# Nanobody mutations at a thioredoxin interface

Target, thioredoxin from an unclassified Streptomyces: MSTVRAITDDDFEEAVRSADRPVLVDFWAPWCGPCRAMGPILDAMAQAHEGRIDIVKVNLDESPQAAQRHGVSSIPALLLFSRGEVVTTLVGARPRTMIESAIADYL

Starting nanobody, numbered sequentially along the chain: EVQLVESGGGLVQAGGSLRLSCAASGSISGIFIMGWYRQAPGKQRVVVASILSDGTATYSNSVKGRFTISRDNAKNTVYLQMNSLKPEDTAVYYCWLVDSYYRLYWGQGTQVTVSS

Computed backbone of the complex, before any changes:
């Protein structure tokens, strides 16, 4: 069971613009094996960094618009939002240490 | 460079049928999934149907029983057979696909207009 909150295109802008903390967005799909492998990693990170960042996920089978608007050209993709602006982008499945290193300034 | 070319759109009376095609050309490493979105005027782009390389298809509830998605893997082409068309099906229909490296490609769209 994932501790990462699922959002949709309908609530995407509120989730990333109204947050007091940075929001790490996981763009994924159920048919994407590497995307599914990221799930447990992101769950552990959401627990470890509770109160510092929010981690959410967007399923492209249901909600393609945010990915298109933000230029997501492959999945899995992790986009870190700070005050509604993308400040970090990671493409492809990555180990936890590499993800945390890339976003360290916001942890 | 990959290009997606949609065709088959047009004007049709309610109750009629159209068949959309989308051919992918260029250096494609393989295709996991192909599908269709549509965007009605003033609305968000929404999923219509998708099809995996093994032929497994998924449809939105609004089109189930009326639309059929299919693909020709040898031609890298996806089709959308649209039957029993309604005015609410009026939209720009966009083709999309995901390749074997999970890269996303989007078409330019084709207009479908259903008159009452």
């Amino acid at each position: 069971m994932s501790t990462v909150r699922a959002i949709t295109d309908d609530d995407f802008e509120e989730a990333v613009r109204s947050a007091d903390r940075p929001v790490l967005v996981d763009f994924w799909a159920p048919w994407c094996g590497p995307c599914r492998a990221m799930g447990p990693i992101l769950d552990a990170m959401a627990q470890a960094h509770e109160g510092r960042i929010d981690i959410v996920k967007v399923n492209l089978d249901e909600s393609p618009q945010a990915a298109q608007r933000h230029g997501v050209s492959s999945i899995p993709a992790l986009l870190l939002f700070s005050r509604g602006e993308v400040v970090t982008t990671l493409v492809g499945a990555r180990p936890r240490t590499m993800i945390e290193s890339a976003i360290a300034d916001y942890l | 460079e990959v290009q997606l070319v949609e065709s088959g759109g047009g004007l049709v009376q309610a109750g009629g049928s159209l068949r959309l095609s989308c051919a992918a050309s260029g250096s494609i490493s393989g295709i996991f999934i192909m599908g269709w979105y549509r965007q009605a005027p003033g609305k968000q782009r929404v999923v219509v149907a998708s099809i995996l390389s093994d032929g497994t298809a998924t449809y939105s509830n609004s089109v189930k029983g009326r639309f059929t998605i299919s693909r020709d893997n040898a031609k890298n082409t996806v089709y959308l057979q649209m039957n029993s068309l309604k005015p609410e099906d009026t939209a720009v229909y966009y083709c999309w696909l995901v390749d074997s490296y999970y890269r996303l490609y989007w078409g330019q769209g084709t207009q479908v207009t259903v008159s009452s």

All structures and binding effects here are computed predictions, not experimental measurements.

## 1. W96V

Nanobody Trp96, in CDR3, rests against target Trp31. What does valine do in its place?

Result: The predicted effect is negative, and the mutant cannot be placed reliably on the target. Valine probably offers too little surface to replace tryptophan's ring.

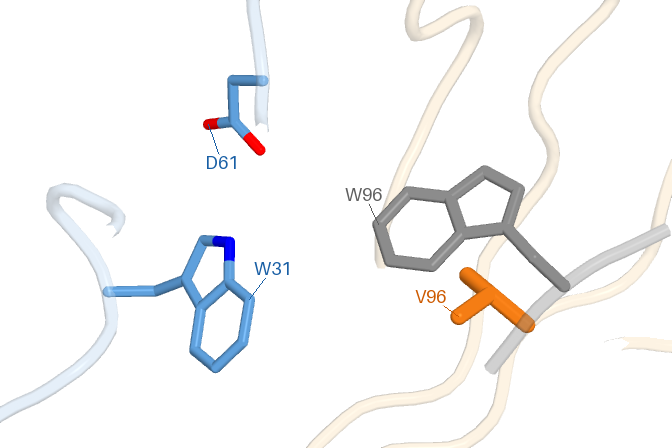
W96V near target Trp31 and Asp61, with the old side chain gray, the new one orange and target residues blue. Throughout, dashed lines are the polar contacts of just the one model drawn; the discussion ignores those that don't recur across predictions.

## 2. R103K

Arg103 in CDR3 lies against target Ser74. How does lysine compare?

Result: The predicted effect is neutral, so the starting nanobody remains the working design. Lysine keeps the positive charge, but its contacts are unresolved.

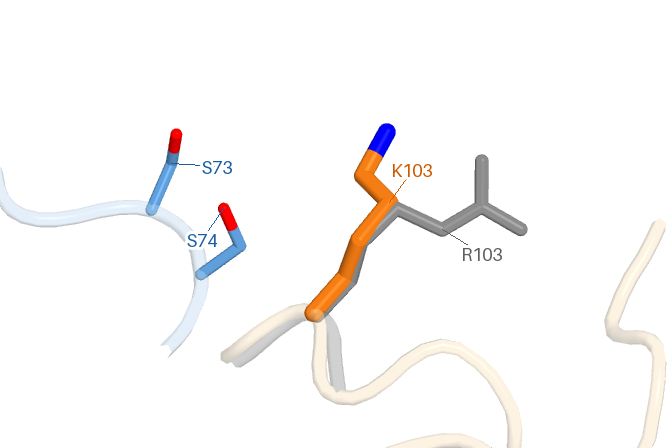
R103K beside target Ser73 and Ser74.

## 3. R103N and L104F

Next to Arg103 and its contact with target Ser74, CDR3's Leu104 touches target Val72, Ser73 and Ile75 and forms a backbone hydrogen bond with Ser73. What follows from putting asparagine at 103 and phenylalanine at 104?

Result: Together they have a negative predicted effect, with no dependable binding geometry. The ring may crowd the target loop, though either mutation could be responsible.

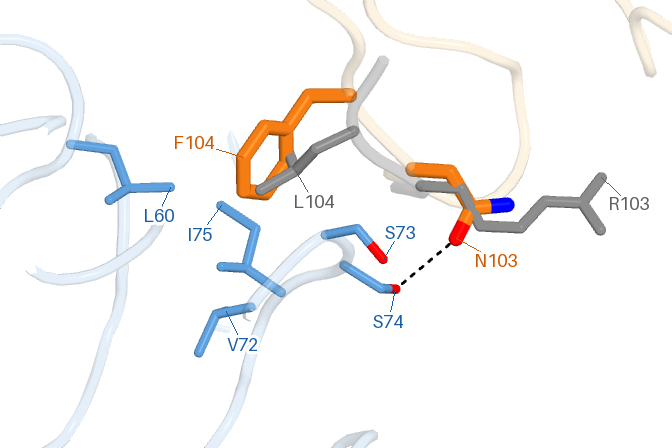
R103N and L104F with target Leu60 and Val72 through Ile75.

## 4. I33V and L104F

CDR1's Ile33 touches target Trp31, while Leu104 lies along the target's Ser73 loop. What if valine at 33 accompanies phenylalanine at 104?

Result: The predicted effect is again negative, and the placement uncertain. L104F is common to both double mutants, which casts suspicion on it without isolating it.

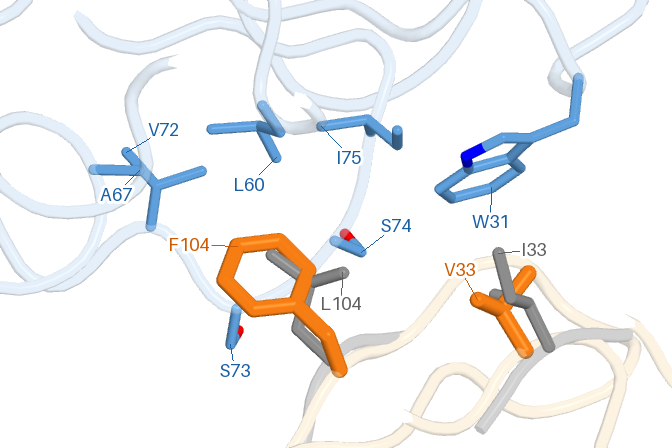
I33V and L104F with target Trp31, Leu60 and Val72 through Ile75.

## 5. Y102V

Tyr102 in CDR3 contacts target Cys32, Pro34 and Ile75, and its backbone hydrogen-bonds to that of Ile75. What happens with valine here?

Result: This mutation has a negative predicted effect, and no trustworthy complex emerges. A short side chain probably cannot span this nonpolar patch.

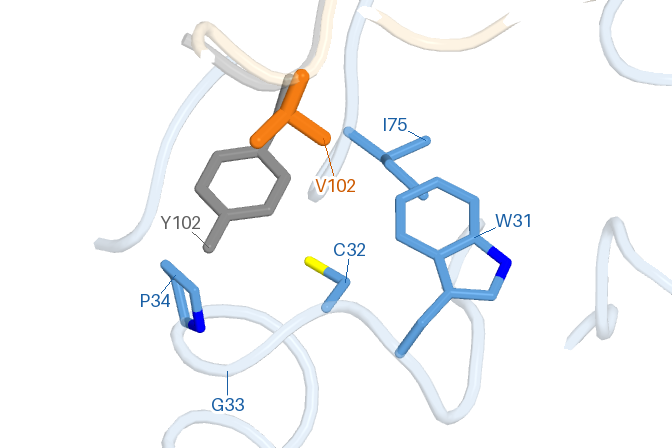
Y102V near target Cys32, Pro34 and Ile75.

## 6. Y102W

How does tryptophan fare in place of Tyr102, against the same three target residues?

Result: The predicted effect is positive, and this mutant becomes the working design. Trp102 keeps the backbone bond to Ile75 and the contacts with Cys32 and Pro34, and also reaches target Trp31. Its broader ring likely covers more of the patch.

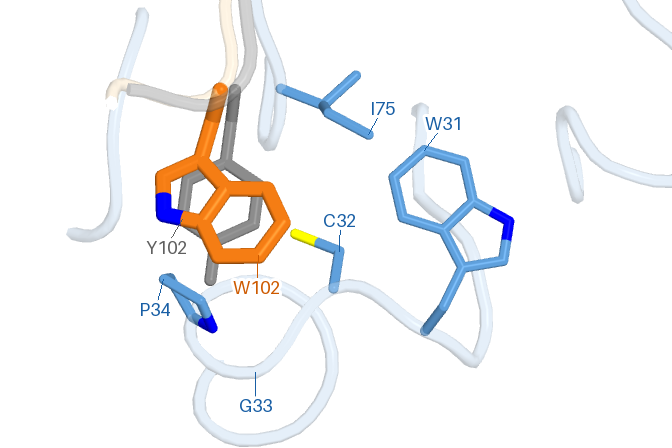
Y102W near target Trp31, Cys32, Pro34 and Ile75.

## 7. F32I

Nanobody Phe32, in CDR1, leans on target Trp31. What does isoleucine change?

Result: With a positive predicted effect, F32I joins the working design. Ile32 only grazes Trp31, and nanobody Leu104 loses touch with target Leu60 and Val72. These contacts do not explain the gain.

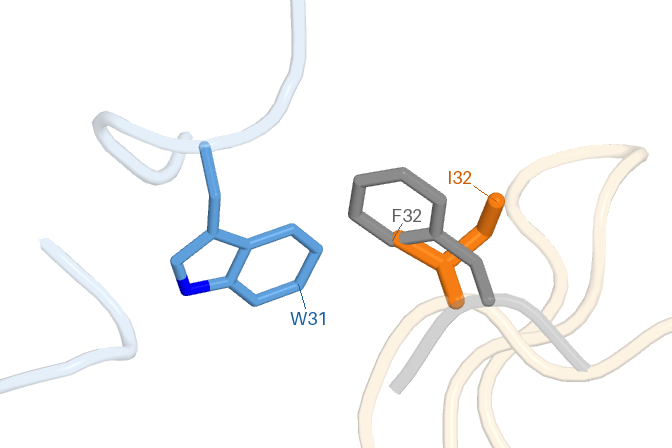
F32I beside target Trp31.

## 8. Y101N and L104I

CDR3's Tyr101 makes no lasting target contact. Leu104 now touches target Ser73, Ser74 and Ile75, keeping its backbone bond to Ser73. What do asparagine at 101 and isoleucine at 104 do?

Result: The pair's predicted effect is positive, and both enter the working design. Asn101 also lacks a stable contact, while Ile104 retains the bond and both serines but leaves Ile75. Isoleucine's branching may favor the extended backbone that pairs with Ser73, but neither mutation can be credited alone.

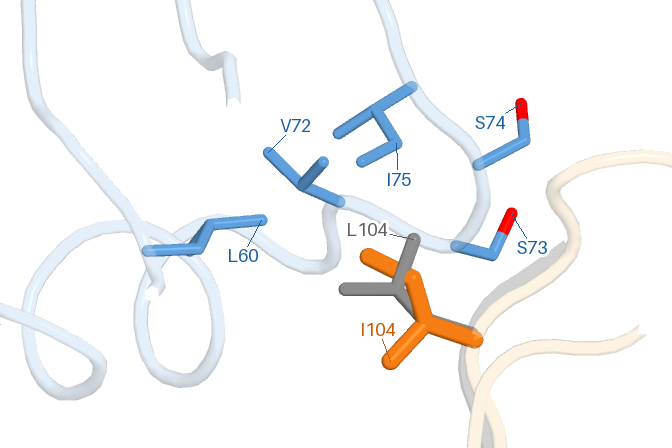
L104I with target Leu60 and Val72 through Ile75.

## 9. I104S

Ile104 sits against target Ser73 and Ser74, backbone-bonded to the former. How does serine perform there?

Result: The predicted effect is strongly negative, and the binding geometry becomes uncertain. Serine has the same backbone groups, so the loss of nonpolar bulk is the likely cause.

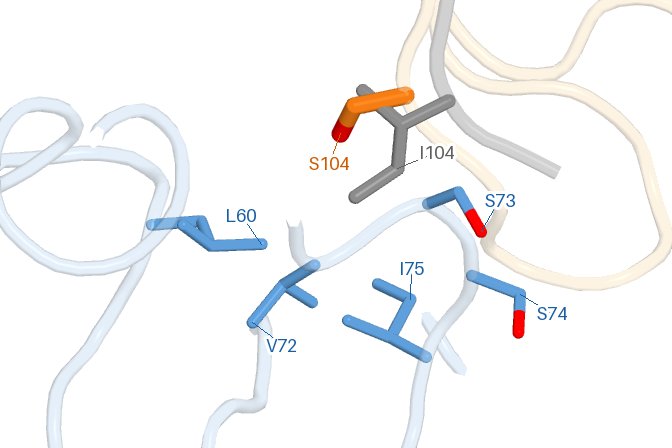
I104S laid onto the earlier design's pose, near target Leu60 and Val72 through Ile75.

## 10. W102Y and I104A

Trp102 now covers target Trp31, Cys32, Pro34 and Ile75, and Ile104 adjoins Ser73 and Ser74. What happens with tyrosine at 102 and alanine at 104?

Result: A strongly negative effect is predicted, without a reliable placement. Both mutations remove nonpolar surface from residues that hydrogen-bond to the target backbone, and their shares cannot be separated.

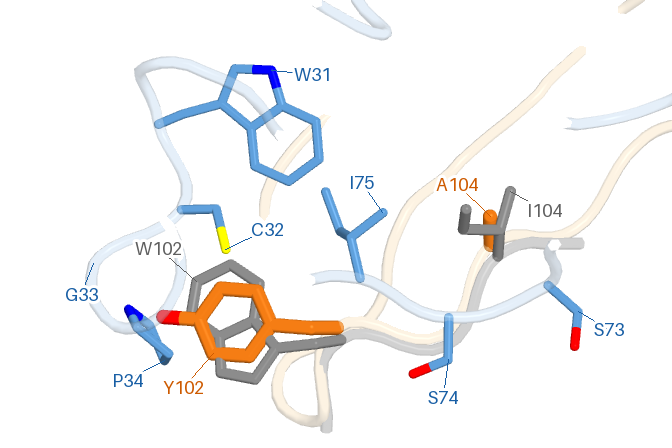
W102Y and I104A with target Trp31 through Pro34 and Ser73 through Ile75.

## 11. I32L

Nanobody Ile32 only brushes target Trp31. What does its isomer leucine do?

Result: The predicted effect is strongly negative. Leu32 holds no consistent target contact, but so small a loss hardly explains the outcome. Isoleucine, which branches nearer the backbone than leucine or phenylalanine, may help shape CDR1.

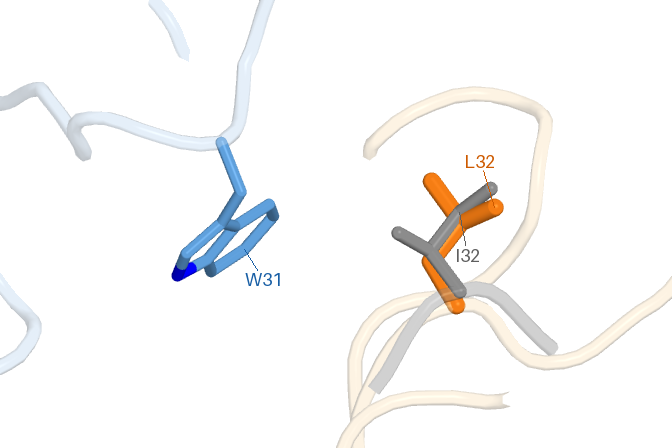
I32L beside target Trp31.

## 12. L52I

Leu52 in CDR2 meets target Trp31. How does isoleucine compare here?

Result: For this swap the predicted effect is negative. Ile52 loses regular contact with the target, suggesting that leucine's shape reaches the ring better.

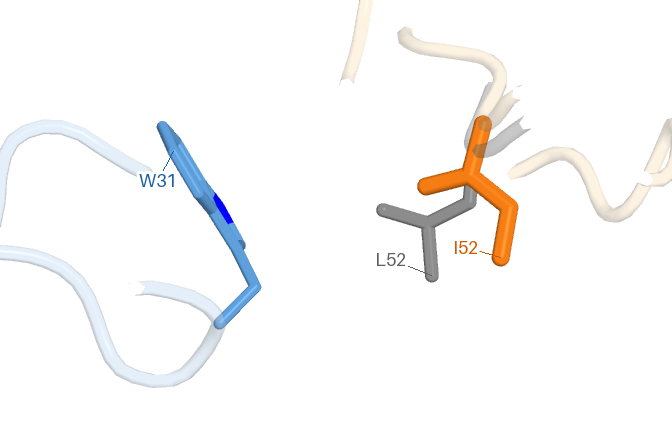
L52I beside target Trp31.

## 13. I33R

Nanobody Ile33 presses against target Trp31. What does arginine bring?

Result: The predicted effect is negative, although contacts are added. Arg33 still touches Trp31 and forms a salt bridge with target Asp61. Nanobody Ile32 settles against Trp31, and framework Gln44 and Arg45 gain hydrogen bonds to target Asp10 and Gln68, respectively. The contacts do not account for the decline; stripping water from a charge beside Trp31 may cost more than they return.

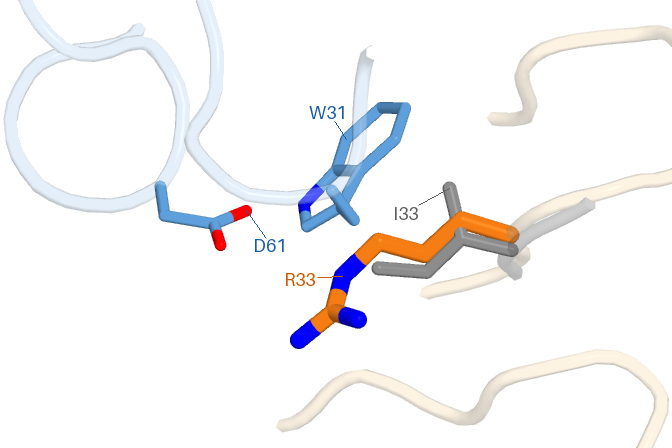
I33R near target Trp31 and Asp61.

## 14. I104N

What if asparagine takes over from Ile104, alongside target Ser73 and Ser74?

Result: The mutant shows a strongly negative predicted effect and no well-defined complex. Asparagine is nearer isoleucine's size than serine is, which suggests that nonpolar character matters too.

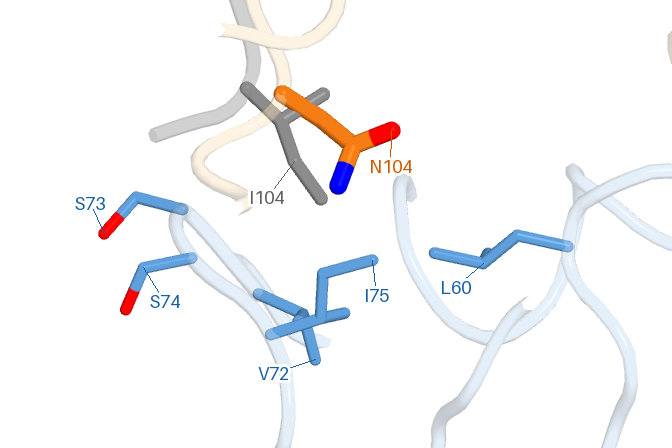
I104N laid onto the earlier design's pose, near target Leu60 and Val72 through Ile75.

## 15. R103L

In the working design, Arg103 only skims target Ser73 and Ser74. What does leucine change?

Result: The predicted effect is neutral, and arginine stays. Leu103 touches both serines just as lightly. Taken with the lysine mutant, this suggests that neither this side chain nor its charge contributes much.

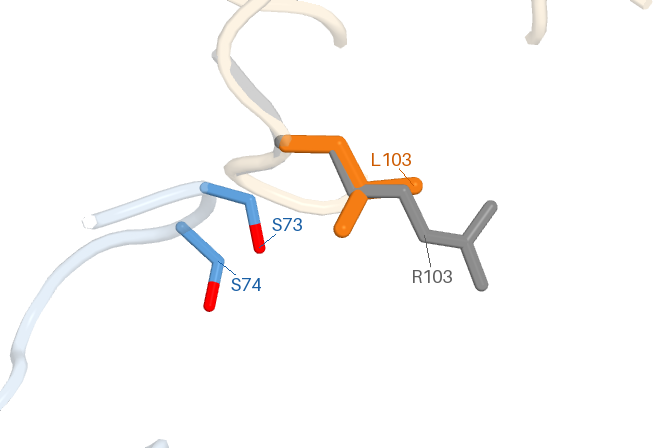
R103L beside target Ser73 and Ser74.

## 16. W102Y and R103N

Trp102 spans target Trp31, Cys32, Pro34 and Ile75, while Arg103 lightly touches Ser73 and Ser74. How do tyrosine at 102 and asparagine at 103 fare?

Result: Their combined predicted effect is negative. Both keep their predecessors' contacts, including the backbone bond from 102 to Ile75. Nanobody Ile104 gains target Leu60, and Gln44 loses target Asp9. The smaller ring is a plausible cause, given mutant 6, but R103N is never tested alone.

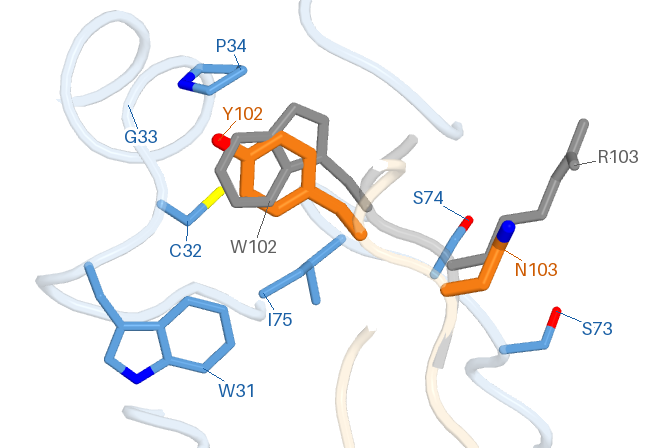
W102Y and R103N with target Trp31 through Pro34 and Ser73 through Ile75.

## 17. W96V

Trp96 still rests against target Trp31. What does valine do in the current working design?

Result: This time the predicted effect is strongly negative, again with uncertain placement. The mutations adopted elsewhere apparently cannot make up for the missing ring.

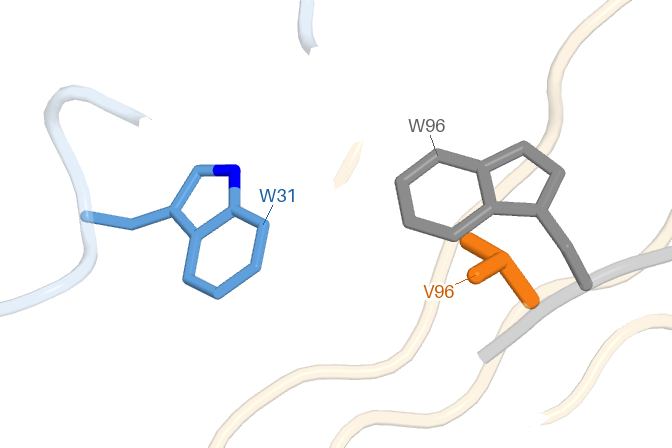
W96V beside target Trp31.

## 18. I104R

Ile104 contacts target Ser73 and Ser74 and bonds to the Ser73 backbone. How does arginine behave in this spot?

Result: Its predicted effect is strongly negative, and no credible binding arrangement is found. A long, charged side chain probably suits this site as poorly as the small polar ones do.

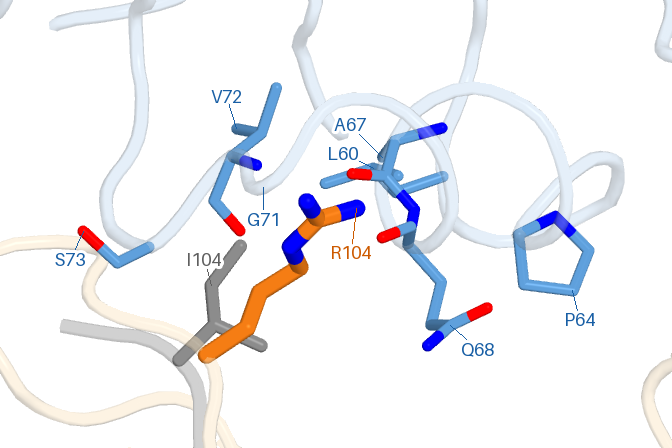
I104R laid onto the earlier design's pose, near target Leu60, Pro64, Gln68, Val72 and Ser73.

## What the target wants from a binder

The best design is mutant 8, carrying F32I, Y101N, Y102W and L104I. Its predicted effect relative to the start is strongly positive, with moderate confidence in the modelled interface.

Final nanobody: EVQLVESGGGLVQAGGSLRLSCAASGSISGIIIMGWYRQAPGKQRVVVASILSDGTATYSNSVKGRFTISRDNAKNTVYLQMNSLKPEDTAVYYCWLVDSNWRIYWGQGTQVTVSS

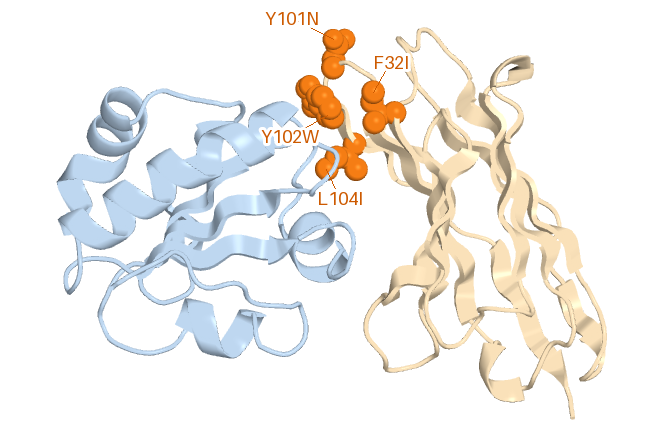
The final complex, with the target pale blue, the nanobody pale orange and side chains that differ from the start as orange spheres.

The predictions favor a nonpolar cluster around target Trp31, formed by nanobody Ile33, Leu52, Trp96, Val98 and Trp102. Tryptophan is preferred at 96 and at 102, where it also covers target Cys32 and Pro34. Shape matters as well: leucine is favored at 52, and isoleucine at 32 despite its slight contact.

CDR3 holds the target's Ser73–Ile75 stretch through backbone hydrogen bonds from positions 102 and 104. A medium-sized aliphatic side chain suits 104, whereas 103 accepts arginine, lysine or leucine. Framework Gln44, Arg45, Val47 and Trp106, none of them varied, extend the interface around target Pro64, Gln65 and Gln68.

The predictions argue against shrinking the rings at 96 and 102, placing polar or charged side chains at 104, or trading Ile33 for arginine to gain a salt bridge.